# Antibody Fv changes against the molybdopterin synthase sulfur carrier subunit from Aquificota

Target sequence: MKVKVLYFSSLKDRIKKSQEVIDIKEKTTVGEFIKILKERYPELEKNFDNVMIAVNEEYASSDQVLKEGDTVAIIPPVSGG

Starting Fv, numbered sequentially along each chain: VH: QVQLQESGPGLVKPSETLSLTCTVSGGSISGHPWTWIRQPPGKGLEWIGYIGIFEYTEYNPSLKSRVTISVDTSKSQFSLKLSSVTAADTAVYYCATSGTDKGSGSTYIGVWGHGTTVTVSS VL: DIQMTQSPSSVSASVGDRVTITCRASQGISDHLAWYQQKPGKAPKLLIYAADTLQSGVPSRFSGSGSGTDFTLTISSLQPEDFATYYCQQSAFGTFTFGQGTKVEIK

Folding the sequences together gives this model.
Amino acid sequence: MKVKVLYFSSLKDRIKKSQEVIDIKEKTTVGEFIKILKERYPELEKNFDNVMIAVNEEYASSDQVLKEGDTVAIIPPVSGG
Amino acid sequence: QVQLQESGPGLVKPSETLSLTCTVSGGSISGHPWTWIRQPPGKGLEWIGYIGIFEYTEYNPSLKSRVTISVDTSKSQFSLKLSSVTAADTAVYYCATSGTDKGSGSTYIGVWGHGTTVTVSS
Amino acid sequence: DIQMTQSPSSVSASVGDRVTITCRASQGISDHLAWYQQKPGKAPKLLIYAADTLQSGVPSRFSGSGSGTDFTLTISSLQPEDFATYYCQQSAFGTFTFGQGTKVEIK
């Protein structure tokens, strides 16, 4: 299934994309999706440890199951840390 | 109850910029996606775009090069600017709120303004 | 772009008839689909969200079904106040797209 991911701030700058569509397994949770992003961008593993996640403009827990066509926003903390 | 009211000029000359404001009352403007939709006379609904809770904007690809949506939280307003208008931009313009159902995660348009007619004519 | 193809464009029906309207998405959108009713001179009104969930205050004669690409709105027994134009709308991948509408009119 496909989901769209949005990158902001330092993540956007380091990944050099504001968004992308990623193909993932059915019933993937938000938490599992973050692990997929860490594998995709291993140089940014620490950056993904302390993010807030929104799914379709609503803050989401790591347990939320993703669906085809969801938009996942990855919101890093204030940079500089 | 959240209420929405569109305002702006009803007549715009070709090649100029259409500028509309949506005033929000009975609730907070922050923390919600805000959406513009239009409907040409005798035709269907067309989504223009929205501004999300992180001020991320999404626009209809057919309009993207001419559209700007912005929010002014201090005035409880969000706005639409559509540049280089032609007669094809004549329509009723609606502002609206989008919501997301927490159970399903699906997005919908829950509260609509009354609509304001904009005519593009010399 | 996700395109929504709604059919039929219009239907002529009598009070008490079952009316069925369909929407097809150009790609899979899961249950990211809503249905709206619009009467002349008025803003649209939400009927159904998440493909099959009835909005509060909407009569139970309205129902929605489908997932993926094919979706249906059904009015089980048409009432005089149901003569209106109906729109589907997708919300997958951060964009909204309306179908072209279906006008339900008196026979």

All structures and outcomes here are computed predictions, not measurements.

## Candidate 1: VL G94->R

The predicted outcome of VL G94->R for engagement of the target is a large loss against the starting design, which is the first reference. In CDR-L3, the backbone of VL G94 hydrogen-bonds to T71 on a target strand. With arginine, the complex cannot be modelled reliably. This close backbone approach may leave no room for a long side chain, or may need a conformation that glycine adopts more easily.

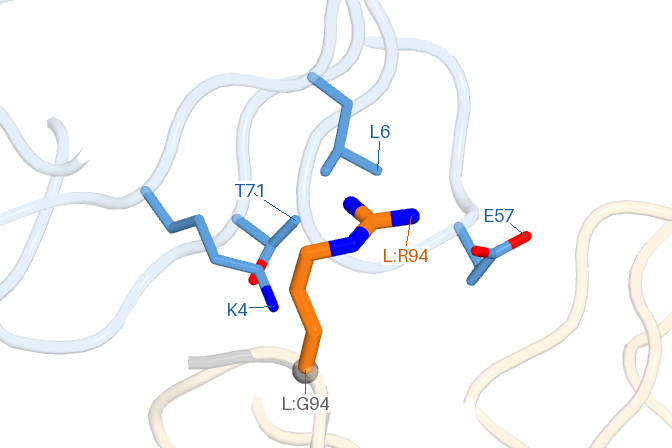
VL G94->R is laid onto the reference pose near target K4, L6, E57 and T71, with the old side chain gray, the new one orange and target residues blue. In every panel, a dashed line is a polar contact in that particular model; the discussion ignores those that don't recur across predictions.

## Candidate 2: VH F54->S

Should VH F54->S be made, recognition of the target is expected to deteriorate sharply. VH F54, in CDR-H2, rests against target F8 and I75, and the serine version yields no trustworthy binding arrangement. A small polar side chain probably cannot cover this hydrophobic patch.

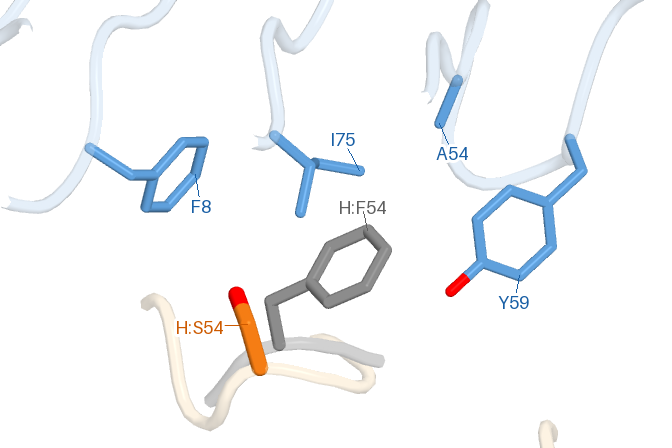
VH F54->S is laid onto the reference pose beside target F8, A54, Y59 and I75.

## Candidate 3: VH I53->P

If you make VH I53->P in this binder, predicted binding goes down. VH I53, in CDR-H2, lies against target E57 and hydrogen-bonds to it through the backbone. Proline keeps the touch but loses the bond, probably because it has no backbone NH to donate.

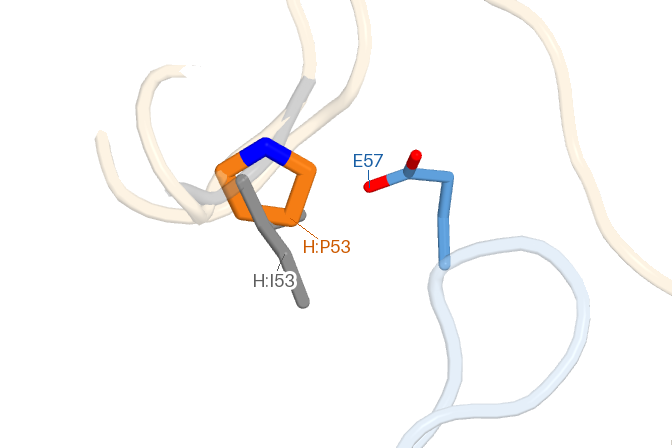
VH I53->P is shown with target E57.

## Candidate 4: VL A92->R

Once VL A92->R is made, the modelled interaction is undermined. VL A92, in CDR-L3, sits against target G69. Arginine keeps that contact and adds a salt bridge to target E68, while VH Y50 and VL F93 also gain contacts. However, VH K102 loses its salt bridge to target E58, and VH Y56 its hydrogen bond to target Q19. The extra bulk may shift the Fv enough to outweigh the new charge pair.

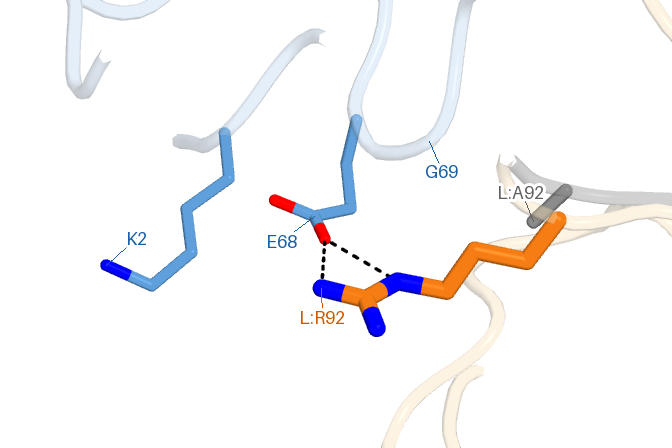
VL A92->R is shown with target K2, E68 and G69.

## Candidate 5: VH F54->T

The computed outcome of VH F54->T is a large loss. Phenylalanine's contacts with target F8 and I75 again give way to an uncertain complex. Threonine has a methyl group that serine lacks, but it seems still too small and polar for this patch.

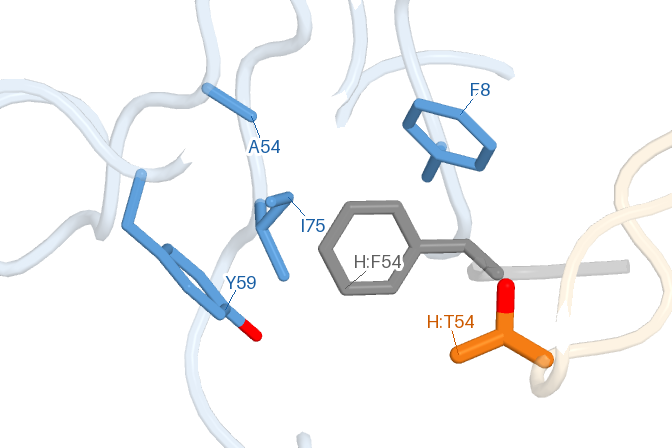
VH F54->T is laid onto the reference pose beside target F8, A54, Y59 and I75.

## Candidate 6: VH S98->R

Should VH S98->R be made, recognition is predicted to improve. Serine at this CDR-H3 position has no lasting contact, and arginine only grazes target E57. More happens around it: VH Y50 now leans on and hydrogen-bonds to target E57, and VH T107 meets target N56, although VL A92 eases away from target G69. Positive charge plausibly suits this acidic target loop and helps seat the neighbouring residues. This candidate becomes the reference.

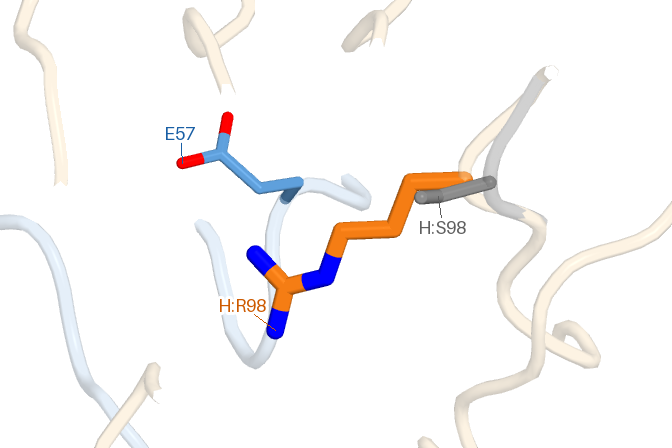
VH S98->R is shown with target E57.

## Candidate 7: VH T107->V and VL A92->L

If you make VH T107->V and VL A92->L together, predicted binding drops steeply. In CDR-H3, valine touches target N56 as threonine does. Leucine extends alanine's faint contact with target G69 into a firmer one with target E68 and G69, and VH F54 and VL F93 also gain contacts. Meanwhile, target K67 loses its hydrogen bonds to VH S104 and VH S106 and its close fit against VL D31. Bulk at VL 92 may again be disruptive, but the loss cannot be assigned to either change. The reference stands.

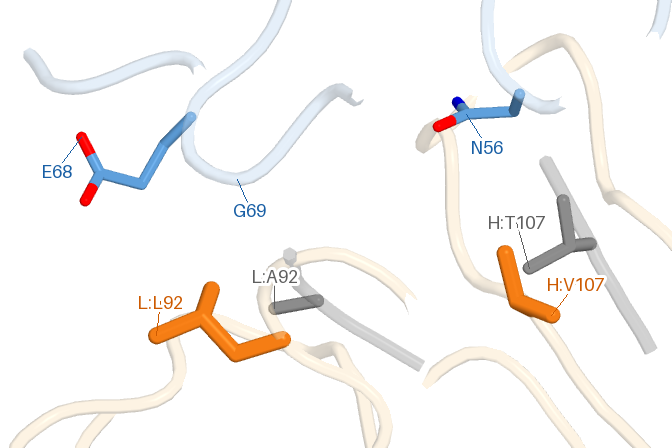
VH T107->V and VL A92->L are shown with target N56, E68 and G69.

## Candidate 8: VL H32->R

Once VL H32->R is made, the predicted interaction stays about as strong as in the reference. VL H32, in CDR-L1, lies against target G69 and hydrogen-bonds to target D70 and the backbone of target E68. Arginine instead forms a salt bridge with target D70, but presses against the like-charged target K67. The hydrogen bonds from VH S104 and VH S106 to that lysine disappear, as does the contact of VL S30 with target E68. Gains and costs appear to cancel, and histidine is kept.

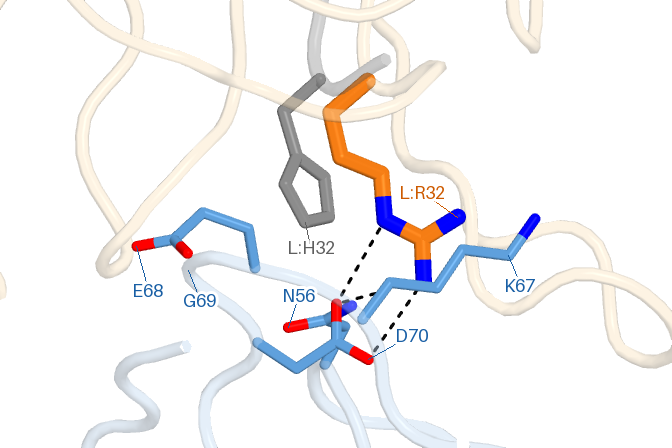
VL H32->R is shown with target N56, K67, E68, G69 and D70.

## Candidate 9: VL H32->R and VL F93->I

The predicted outcome of VL H32->R with VL F93->I is a loss. Arginine makes the same trade around target K67 and D70. In CDR-L3, VL F93 covers target K2, V3 and G69 and forms backbone hydrogen bonds with target K4 and G69, whereas isoleucine merely brushes target G69. VH Y56 also loses contact with target F8. Since VL H32->R alone is roughly neutral, the missing ring is the likelier cause. Neither change is kept.

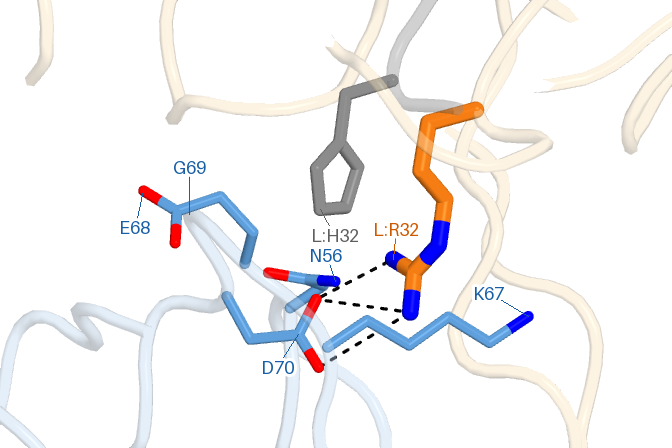
VL H32->R is shown in this paired candidate with target N56, K67, E68, G69 and D70.

## Candidate 10: VH G99->R

Should VH G99->R be made, recognition is expected to improve. Neither glycine nor arginine at this CDR-H3 position keeps a steady contact with the target, so the contacts do not explain the gain. A less flexible loop or longer-range attraction to the target's acidic residues could contribute. This candidate becomes the reference, carrying VH R98 and VH R99.

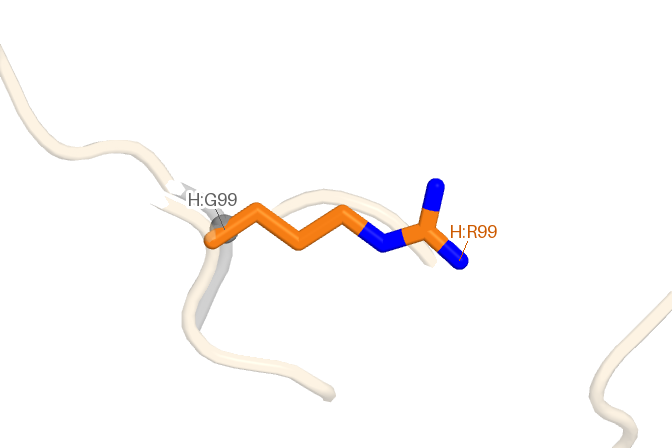
VH G99->R is shown with no target residue close enough to draw.

## Candidate 11: VL F93->I

If you make VL F93->I alone in this reference, predicted binding falls a long way. Phenylalanine's contacts with target K2, V3, K4 and G69 give way to a complex that cannot be placed with confidence. Together with candidate 9, this suggests that hydrophobicity is not enough here. The flat ring may fit along the target strand and position the backbone for hydrogen bonding in a way that branched isoleucine cannot.

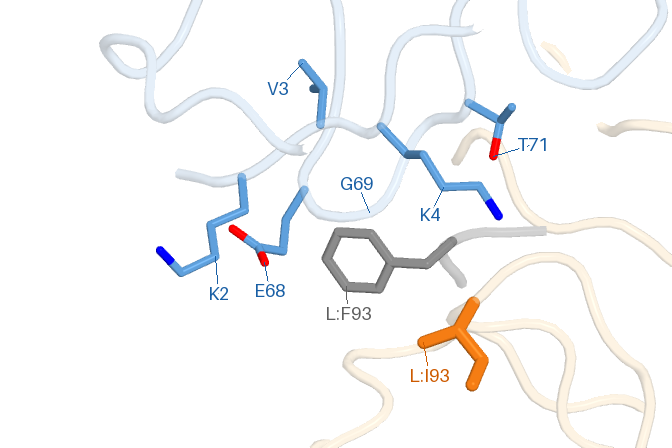
VL F93->I is shown with target K2, V3, K4, E68, G69 and T71.

## Candidate 12: VH T100->A

Once VH T100->A is made, the modelled interaction is severely undermined. VH T100, in CDR-H3, hydrogen-bonds to the backbone of target N56 and rests against target E58. Alanine retains only the latter contact, which points to the threonine hydroxyl as an important anchor on this target loop.

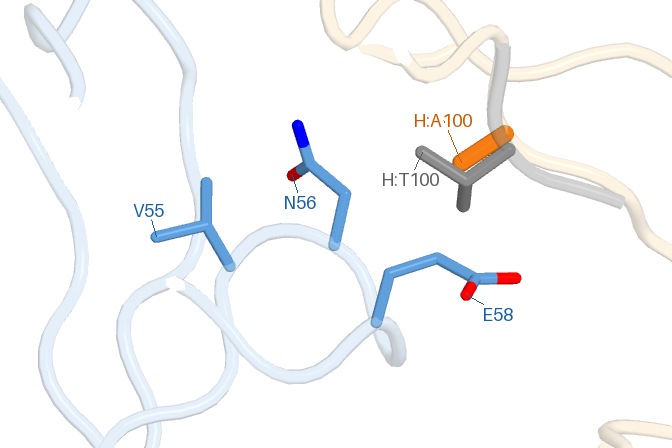
VH T100->A is shown with target V55, N56 and E58.

## Candidate 13: VH F54->I and VL L33->F

The predicted outcome of VH F54->I with VL L33->F is an improvement. In this reference, VH F54 touches target F8, Y59 and I75, and isoleucine keeps target F8 and I75. VL 33, in CDR-L1, has no steady target contact as leucine or phenylalanine. Its neighbour VL H32 gains contact with target K67, while VH Y56 loses its hydrogen bond to target Q19.

Set beside serine and threonine, isoleucine suggests that VH 54 needs a sizeable hydrophobic side chain, though not necessarily a ring. Neither change is tested alone, so the gain belongs to the pair, and both enter the reference.

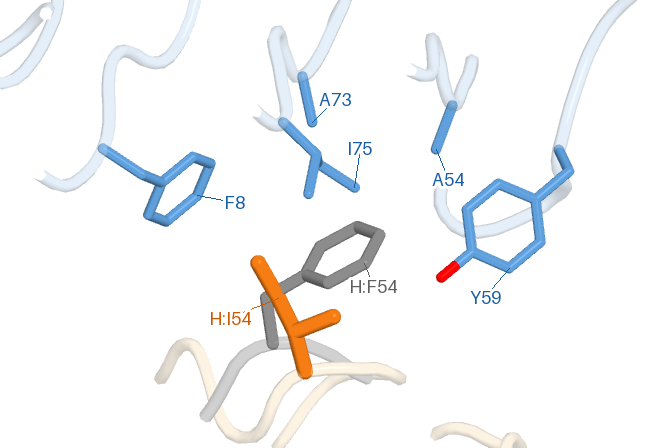
VH F54->I is shown with target F8, A54, Y59, A73 and I75.

## Candidate 14: VL D31->W

Should VL D31->W be made, recognition is predicted to deteriorate. VL D31, in CDR-L1, forms a salt bridge with target K67, while tryptophan finds no lasting partner. VH S104, VH S106 and VL H32 also lose contact with that lysine. The aspartate probably both balances its charge and holds it within their reach.

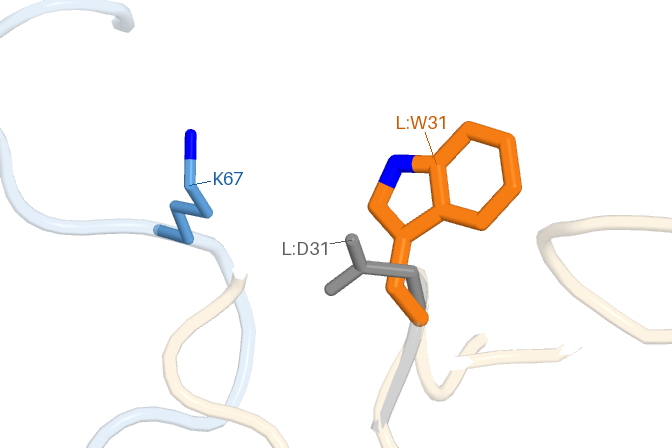
VL D31->W is shown with target K67.

## Candidate 15: VH Y56->N and VH E58->D

If you make VH Y56->N and VH E58->D, predicted binding goes down. In CDR-H2, VH Y56 covers target L6 and F8. Asparagine keeps target F8 and adds a hydrogen bond to target E57, but gives up target L6. VH D58 preserves the salt bridge that VH E58 makes with target K4. Reduced hydrophobic cover is a plausible cause, although the shorter acid may also matter. The reference stands.

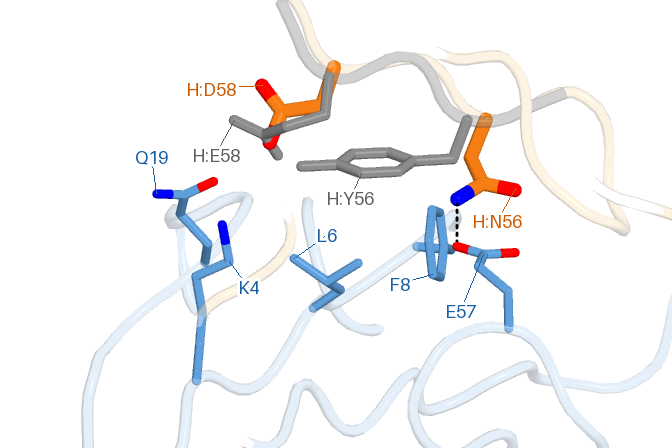
VH Y56->N and VH E58->D are shown with target K4, L6, F8, Q19 and E57.

## The resulting design

The best design is candidate 13, carrying VH F54->I, VH S98->R, VH G99->R and VL L33->F. Its predicted binding is far better than that of the start, and its interface is modelled with confidence.

Final sequence: VH: QVQLQESGPGLVKPSETLSLTCTVSGGSISGHPWTWIRQPPGKGLEWIGYIGIIEYTEYNPSLKSRVTISVDTSKSQFSLKLSSVTAADTAVYYCATRRTDKGSGSTYIGVWGHGTTVTVSS VL: DIQMTQSPSSVSASVGDRVTITCRASQGISDHFAWYQQKPGKAPKLLIYAADTLQSGVPSRFSGSGSGTDFTLTISSLQPEDFATYYCQQSAFGTFTFGQGTKVEIK

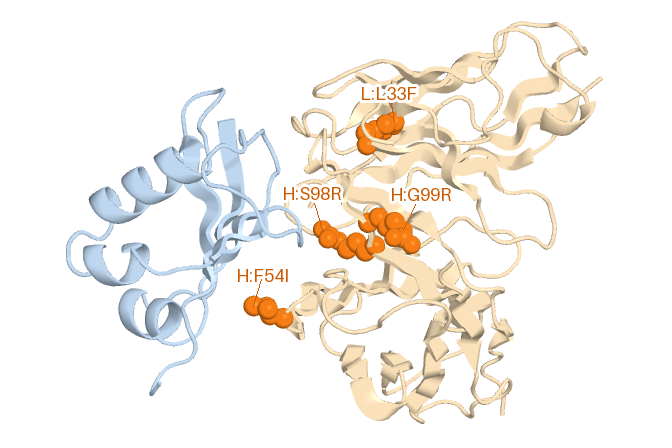
The whole final complex is shown with the target pale blue, the binder pale orange and the side chains that differ from the start as orange spheres.

## What this target wants from a binder

The predictions favor hydrophobic cover over target L6, F8 and I75, supplied by isoleucine or phenylalanine at VH 54 and tyrosine at VH 56. Along target K2 to K4 and G69 to T71, they favor the ring of VL F93, with glycine at VL 94 and probably a small residue at VL 92.

The target loop from N56 to E58 is best served by hydrogen bonds from VH T100, VH Y50 and the VH I53 backbone, with arginine at VH 98. Arginine at VH 99 also helps without a steady contact. Target K67 favors an acid at VL 31, and target K4 pairs with one at VH 58. VL 32 accepts histidine or arginine beside target D70.

The predictions argue against small polar residues at VH 54, proline at VH 53, alanine at VH 100, tryptophan at VL 31, isoleucine at VL 93 and arginine at VL 92 or VL 94. An added salt bridge or hydrogen bond does not by itself improve predicted binding, so each needs weighing against the contacts it displaces.